Student: The target is a DUF2971 domain-containing protein from Lactobacillaceae.

Target sequence: MSEKKKYKIFDLSTHEMAERSLELYKKDEIENAYFYHFTTCSSQQRNYLYDGLKPLSKVITDSSTLLGSFLEKNNIRFYCKNNNPFISYNGHSYLIESGGSWNDIAARLENDNGISGFFIPYHFDYSCIYKCPEILRYLDSAIYELDNIRSRPLKGPLQTRWEQEHFKTYILKCLVPMDKIEEKRPNFFKDAAELAANKDFNDIDDMSEFVYVEDKDCNMIEVKDVKEFKI

Starting minibinder: MKKTPQELEEELVSAVARGRRGEDTQDEELALLEEIEREMDGDFTQEQLYEIKMNASRIQDNHYISSRLRRAAIRVIKAVDARS

The predicted pose of the binder on its target:
């Protein structure tokens, strides 16, 4: 990293850094941003997290990934045929489309397949949503329908099997060019920095802006640090 | 007038579906999630809790929502899990 880039990063992790980031942003002097991403991995594979981040569609179709191999073990395979997304479940193939059993999967993969994260680490207990990959909740819901399961436990079989593997959750400190972060509304970065700079740390649990980097730009994300997130 | 568990569940399901169709339902979703959290000790059925959790998950998975709405959805997910 050049000396300029080291000093000119959008960083909302402390009040001091947020105040500095706001000043630099107003002067148009920031090129890169930090954000934080949660993922699960085995402790044996944690160092591979430094190799970069893949969008969900590439992770789930790659049996060498933790999630891809887990899905394969559970007779689930994602694939593309004639530019259409398909899922194989217990030997039967289904088109992933809106309005059917796969509606949530279709929505997840069509319009939210990039990398999501936060500008501000550790200000809210996210344990309930980072215990396992969120896609497993949607897969369990589809399985309940396809297998005619009438009593739907709150934690489905895939979620249960994932938790039985005792995978660890990690928080990744990521660096990305700021122009690759989607500006979801006018003044997106300015508002996030002002909130982070002006909020009491006890109030910061109400502040969180989701960072989203589209799948085509995920290769621009550099993983700078990996820490185990205890849940 | 206080909404029943069935009314809360049905209104949340409707608001989330309308939001996916492009309506601006964030304020409605927030109000419903906050009321559901306050009333979580009520007589929700297992099926109602499942639908509430699934729809709160759909809300928090949307990266175009306010942080306040996202956190309200997460608090509801936690509250449902604590009942199970």
């Amino acid at each position: 990293m050049s000396e300029k880039k080291k000093y000119k990063i959008f960083d909302l992790s402390t009040h001091e850094m947020a105040e500095r980031s706001l000043e630099l942003y107003k002067k148009d002097e920031i090129e890169n941003a930090y954000f934080y991403h949660f993922t699960t991995c085995s402790s044996q594979q944690r160092n591979y997290l430094y190799d970069g981040l893949k969008p969900l569609s590439k992770v789930i179709t790659d049996s060498s990934t933790l999630l891809g191999s887990f899905l394969e073990k559970n007779n689930i395979r994602f694939y593309c045929k004639n530019n259409n997304p398909f899922i194989s479940y217990n030997g039967h193939s289904y088109l992933i489309e809106s309005g059917g059993s796969w509606n949530d999967i279709a929505a997840r993969l069509e319009n939210d397949n990039g990398i999501s994260g936060f500008f501000i680490p550790y200000h809210f207990d996210y344990s309930c949503i980072y215990k396992c990959p969120e896609i497993l909740r949607y897969l369990d819901s589809a399985i309940y329908e396809l297998d005619n399961i009438r009593s739907r436990p709150l934690k489905g079989p895939l979620q249960t099997r994932w938790e039985q593997e005792h995978f660890k959750t990690y928080i990744l400190k990521c660096l990305v060019p700021m122009d690759k972060i989607e500006e979801k509304r006018p003044n997106f970065f300015k508002d996030a920095a002002e909130l982070a700079a002006n909020k009491d740390f006890n109030d910061i649990d109400d502040m969180s802006e989701f960072v989203y980097v589209e799948d085509k730009d995920c290769n621009m994300i550099e993983v700078k640090d990996v820490k185990e997130f205890k849940i | 007038m206080k909404k029943t568990p069935q009314e809360l569940e049905e209104e949340l399901v409707s608001a989330v579906a309308r939001g996916r169709r492009g309506e601006d339902t964030q304020d409605e979703e927030l109000a419903l999630l906050e009321e559901i959290e306050r009333e979580m000790d009520g007589d929700f059925t297992q099926e109602q809790l499942y639908e509430i959790k699934m729809n709160a998950s759909r809300i928090q998975d949307n990266h175009y929502i306010s942080s306040r709405l996202r956190r309200a959805a997460i608090r509801v997910i936690k509250a449902v899990d604590a009942r199970s």

Tutor: Every structure and binding effect discussed here is a computer prediction, not a measurement.

Student: What does Q46R+S67A do? In binder helix 3, Q46 hydrogen-bonds to the backbone of target R152, while S67 in helix 4 only grazes the target's D206 to E209 stretch.

Tutor: This variant outperforms the starting design in silico and becomes the parent, on which further mutations are made. R46 hydrogen-bonds to target S151 and rests against it and L154, while A67 meets target S208. Binder L49 and K53 also gain contacts with L154. A closer fit along that loop may help, but neither mutation can take the credit alone.

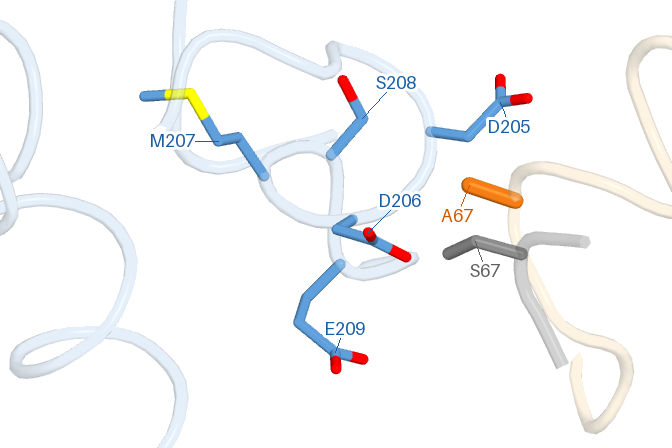
S67A beside target D205 to E209, with the old side chain gray, the new one orange and target residues blue. Only one of the repeated predictions is pictured each time, with dashes for its possible hydrogen bonds; the discussion ignores those that don't recur across predictions.

Student: And R58F? This helix 3 arginine forms a salt bridge with target D104, and its backbone hydrogen-bonds to target Y138.

Tutor: It underperforms the parent by a wide margin in silico. The phenyl ring lies against D104 and Y138, but the salt bridge is gone, and binder R46 loses target S151. A nonpolar ring is probably a poor partner for the aspartate's charge.

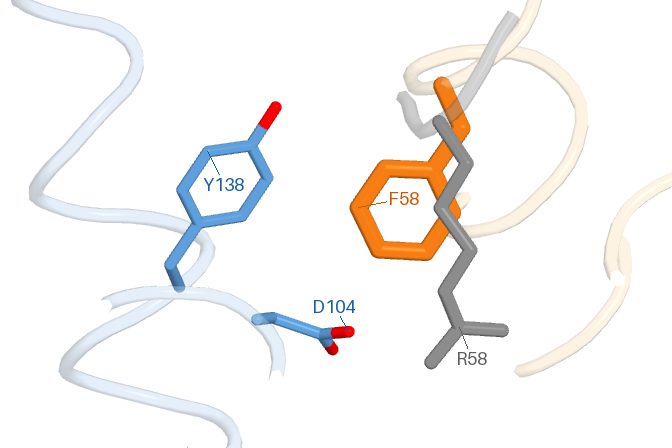
R58F with target D104 and Y138.

Student: What about Q60K+R75Y? Q60 in helix 3 hydrogen-bonds to target E134 and R137, and R75 in helix 4 touches target S127.

Tutor: The pair underperforms in silico. K60 forms a salt bridge with E134 and meets target Y130, while Y75 lies against target Y126. However, helix 4 loses contacts with target C128 and Y130, which may outweigh the new charge pair. Either mutation could be responsible.

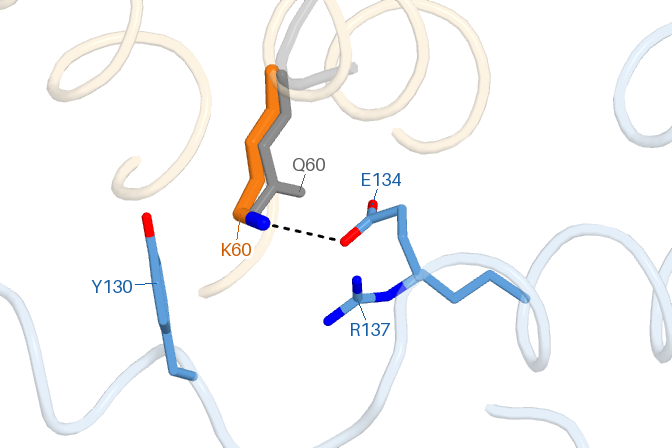
Q60K with target Y130, E134 and R137.

Student: Suppose that glutamine, with its bonds to E134 and R137, changes alone, as Q60Y.

Tutor: That comes out about level with the parent in silico, so Q60 stays. The tyrosine hydrogen-bonds to the target backbone at S127 and I129 and lies against I129 and Y130. Binder R46 and L49 lose contact with target L154, so gains and losses may cancel.

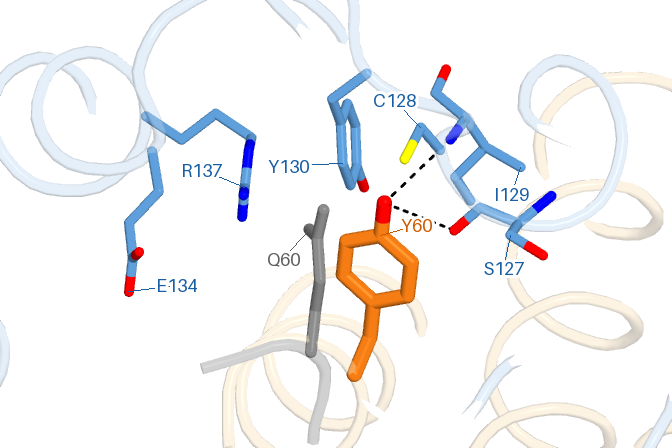
Q60Y with target S127 to Y130, E134 and R137.

Student: How does E51Y fare? E51, in helix 3, makes a salt bridge with target R152.

Tutor: In silico, it underperforms badly. Tyrosine only brushes R152, and binder R46 loses its hold on S151 and L154 in the same target loop. The charge pair likely helps anchor this end of the helix, a job the neutral ring does not take over.

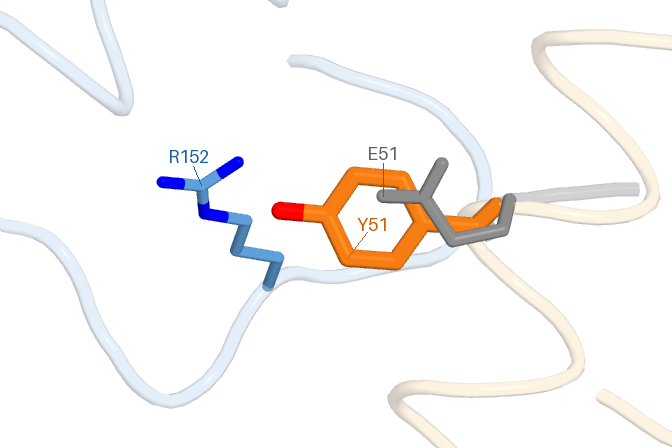
E51Y with target R152.

Student: What happens with D61L? In helix 3, D61 forms a salt bridge with target R108 and a hydrogen bond with Y138, and sits near the target's acidic E134.

Tutor: This variant outperforms the parent in silico, so D61L is carried forward with Q46R+S67A. Leucine nestles against target A107, R108 and Y138. Their methyl group, aliphatic stem and ring offer a nonpolar surface, and removing the aspartate presumably also relieves repulsion from E134. Together these effects seem to be worth more than the lost salt bridge.

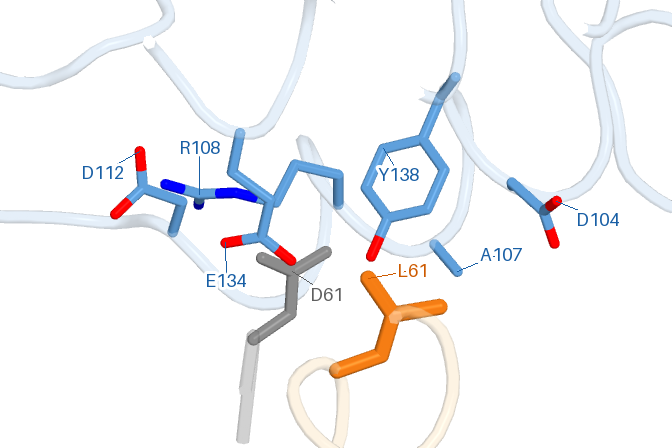
D61L among target residues including A107, R108, E134 and Y138.

Student: And Y50W? That helix 3 tyrosine lies against target Y144, R152 and L154.

Tutor: It roughly ties the parent in silico and is not kept. Tryptophan retains Y144 and L154 and adds target S141, while binder E51 loses its salt bridge to R152. Either aromatic side chain appears able to cover this patch.

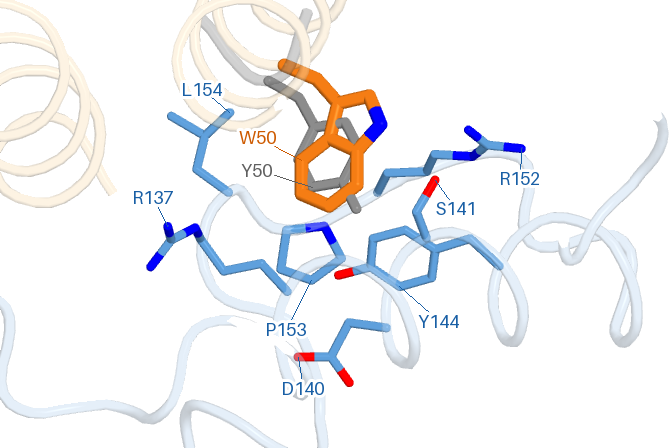
Y50W among target residues including S141, Y144, R152 and L154.

Student: What of L61Y+K78W? L61 contacts target A107, R108 and Y138. K78, in helix 4, hydrogen-bonds to the target backbone at S127 and I129 and leans on Y130.

Tutor: The variant underperforms heavily in silico. Y61 contacts target E134 instead of leucine's partners, and W78 meets target K131 instead of lysine's. Other helix 4 contacts disappear too. The bulky rings may force the binder to sit differently, though their effects cannot be separated.

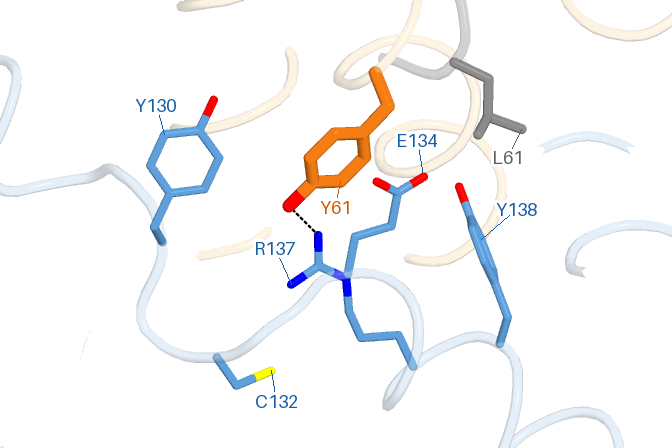
L61Y with target Y130, C132, E134, R137 and Y138, the old binder overlaid on the new pose.

Student: How about R70M? This helix 4 arginine rests against target F210.

Tutor: It underperforms sharply in silico. The variant cannot be placed on the target with confidence, so there are no trustworthy new contacts to explain the drop. R70 stays.

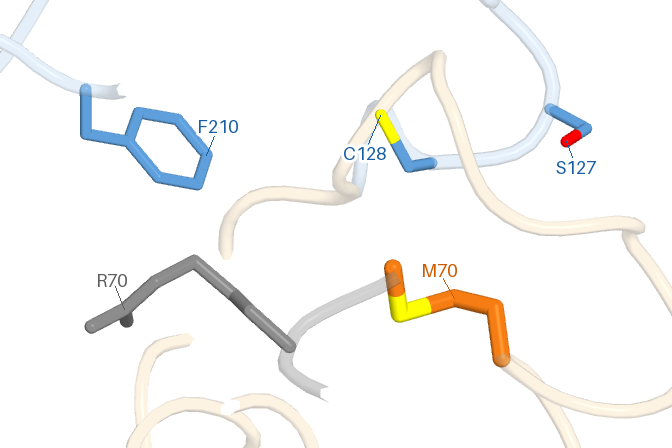
R70M with target S127, C128 and F210, the variant overlaid on the parent's pose.

Student: What does R46N+Y64E give? R46 hydrogen-bonds to target S151 and touches L154. Y64, in the binder loop between helices 3 and 4, hydrogen-bonds to target E182.

Tutor: There is little change in silico, and the parent stands. N46 keeps L154 and bonds to the backbone of target R152, whereas E64 puts a negative charge beside E182. The backbone of binder L61 also gains a bond to target N111. Such gains might offset the repulsion.

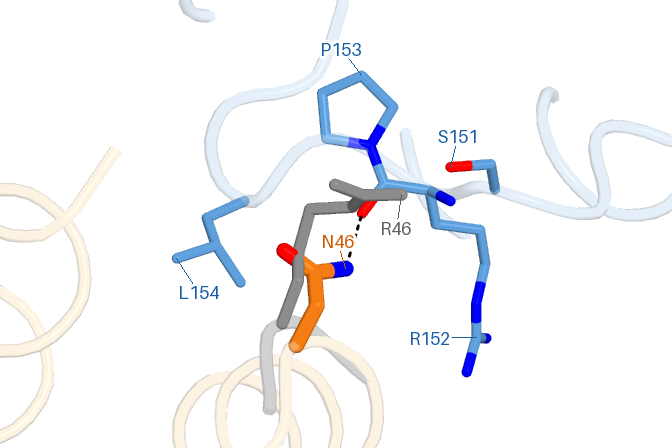
R46N with target S151 to L154.

Student: And R68E? R68, in helix 4, makes only glancing contact with target D206.

Tutor: In silico, this one falls far short, underperforming the parent. E68 scarcely reaches target D205, and binder R46, Y50 and E51 lose contacts with the target's S151 to L154 loop. Direct contacts at position 68 explain little, but charges act over a distance, and glutamate may be repelled by the acidic D205 and D206.

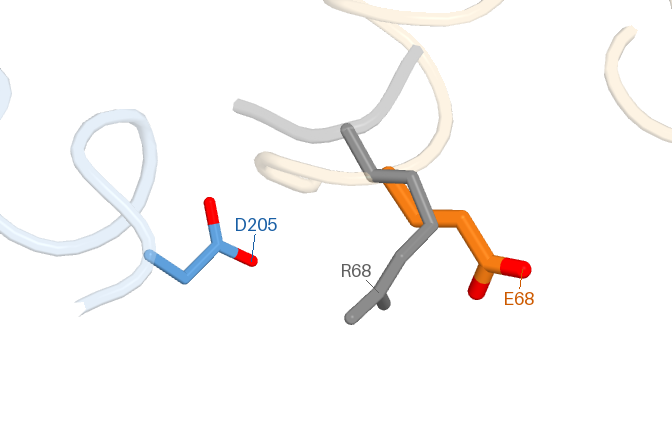
R68E with target D205.

Student: What about L61V+I77W? L61 sits against target A107, R108 and Y138, and I77 in helix 4 against target Y130 and R137.

Tutor: Together they underperform by a large margin in silico. Valine only skims target E134 and Y138, while W77 contacts target C128, R137 and Q159. Binder D81 loses target Y130 and K155. Valine may be too short for its patch, or tryptophan may displace helix 4, or both.

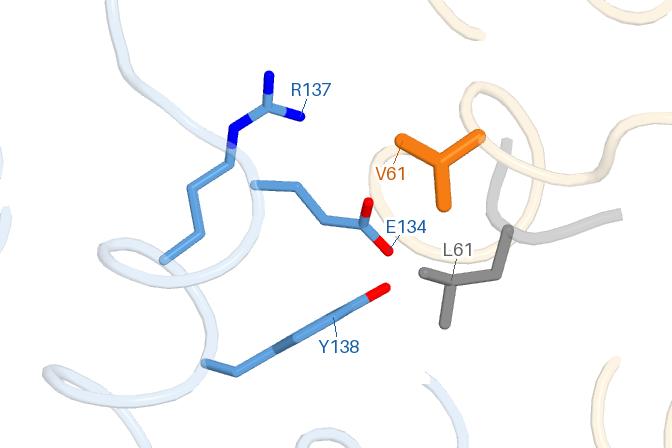
L61V with target E134, R137 and Y138, the old binder overlaid on the new pose.

Student: How does S57D do? This helix 3 serine sits against target R137 and Y138, hydrogen-bonding to the first and, through its backbone, to the second.

Tutor: It strongly underperforms in silico, even though aspartate makes a salt bridge with R137. Its binder neighbours pay: Q60 loses its bond to R137, R58 fits less closely against target D104, and L61 loses target A107. The spot probably suits a small, neutral side chain.

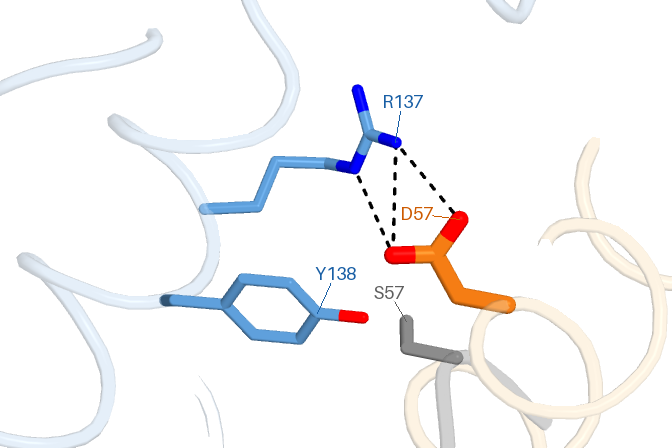
S57D with target R137 and Y138.

Student: And R75Q? In the current parent, this helix 4 arginine just brushes target S127.

Tutor: The variant is on a par with the parent in silico and is not adopted. Glutamine makes only marginal contact with target S127 and C128, and binder R71 gains a salt bridge to target D125. Position 75 seems too peripheral for this swap to matter.

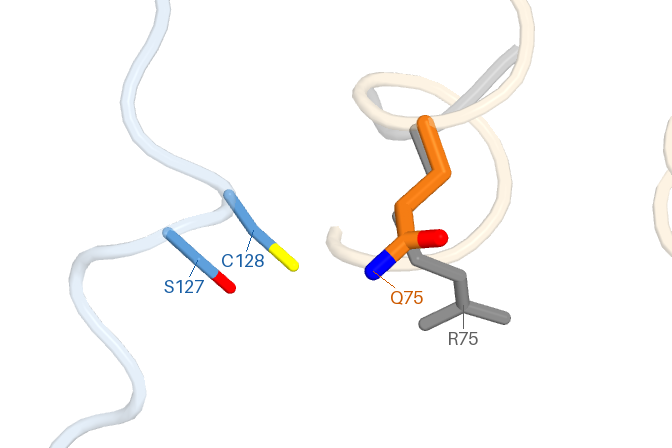
R75Q with target S127 and C128.

Student: What comes of A67R+S84Y? A67 now lies at the fringe of target D205 and D206, and S84, at the binder's C-terminus, touches target L154.

Tutor: That combination underperforms in silico. R67 forms a salt bridge with D205 and contacts target E209, while Y84 remains against L154. These contacts look reasonable and do not explain the decline or show which mutation causes it.

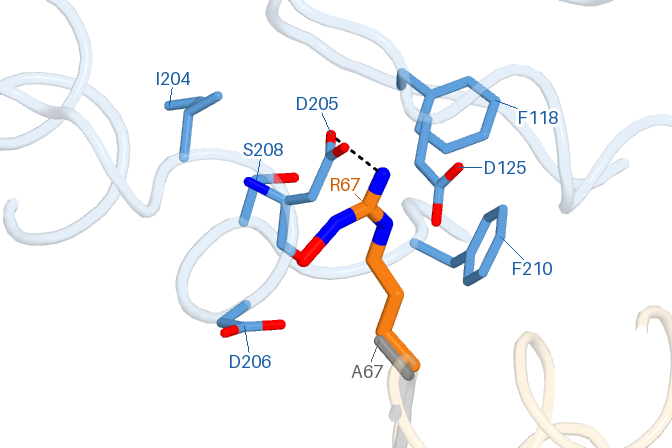
A67R among target residues including D205, D206, S208 and F210.

Student: What about L61I, at the leucine facing target A107, R108 and Y138?

Tutor: In silico it about matches the parent, which keeps leucine. Isoleucine reaches the same residues plus target N111. That supports the inference that this patch suits an aliphatic side chain of leucine's size, with some freedom in branching.

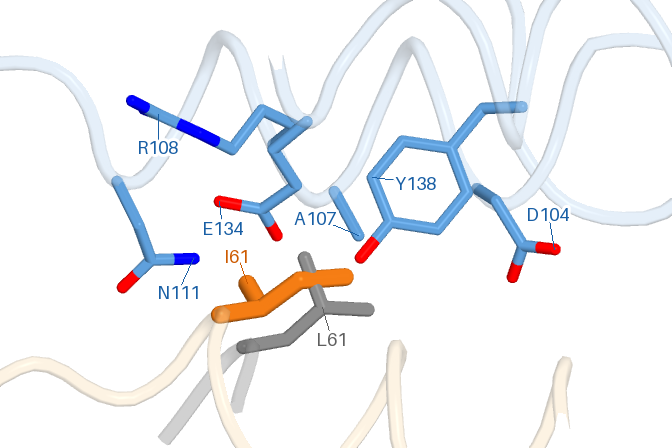
L61I among target residues including A107, R108, N111 and Y138.

Student: And K78M? The lysine bonds to the target backbone at S127 and I129 and lies along Y130.

Tutor: The result is essentially unchanged in silico, so K78 remains. Methionine gives up the hydrogen bonds but fits against target S127, C128 and Y130. A long, flexible side chain can apparently serve here through either polar bonds or close packing.

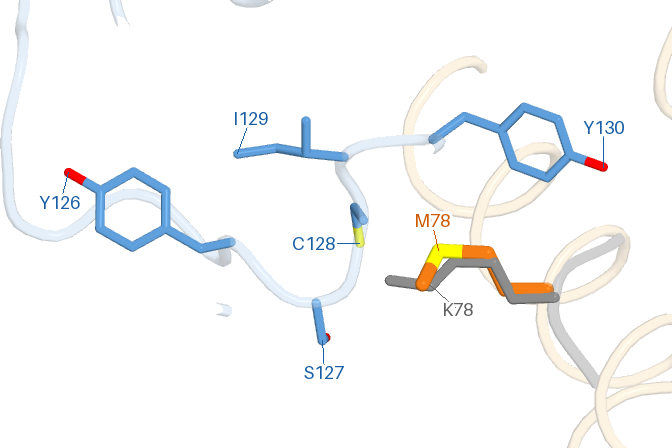
K78M with target Y126 to Y130.

Student: How does K53Y+Y64N turn out? K53, in helix 3, lies against target R137 and hydrogen-bonds to target Q159 and the L154 backbone. Y64 bonds to target E182.

Tutor: It underperforms the parent severely in silico. Y53 touches L154 without lysine's hydrogen bonds, and N64 hardly reaches E182. Binder R46 and L49 also lose L154, and binder E51 loses its salt bridge to target R152. The missing polar links probably matter, though the blame cannot be divided between the mutations.

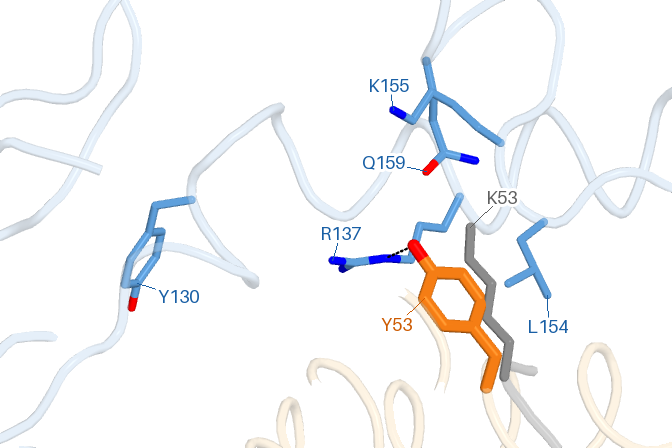
K53Y with target Y130, R137, L154, K155 and Q159.

Student: Which design is best overall?

Tutor: The one carrying Q46R+D61L+S67A, which far outperforms the starting design in silico and has a confidently predicted interface.

Final sequence: MKKTPQELEEELVSAVARGRRGEDTQDEELALLEEIEREMDGDFTREQLYEIKMNASRIQLNHYISARLRRAAIRVIKAVDARS

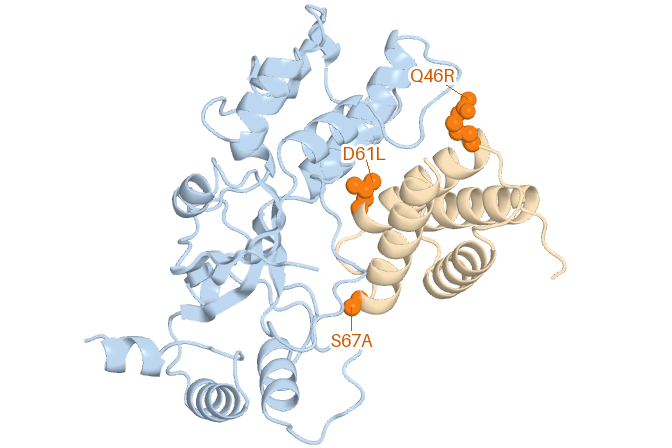
The final complex, with the target pale blue, the binder pale orange and the side chains changed by Q46R+D61L+S67A as orange spheres.

Student: So what does this target want from a binder?

Tutor: The predictions favor an interface built on binder helix 3. Position 61 does best with leucine or isoleucine against target A107, R108 and Y138. Nearby, they favor a small, neutral residue at 57 beside target R137, a positive charge at 58 for target D104, and a negative charge at 51 for target R152. Tyrosine or tryptophan at 50 covers target Y144 and L154. Hydrogen-bonding side chains at 46 and 53 appear to suit the target loop around L154, though that evidence, like that for alanine at 67, comes from paired mutations.

On helix 4, the predictions favor keeping arginine at 68, near the target's acidic loop, and at 70, against target F210, with lysine or methionine at 78. They disfavor replacing the charges at 51 or 58 with aromatic rings and putting acids at 57 or 68. Variants with tryptophan at 77 or 78 also fare poorly, although both change position 61 as well. A new salt bridge is no guarantee of better predicted binding, so judge each mutation together with what happens to its neighbours' contacts.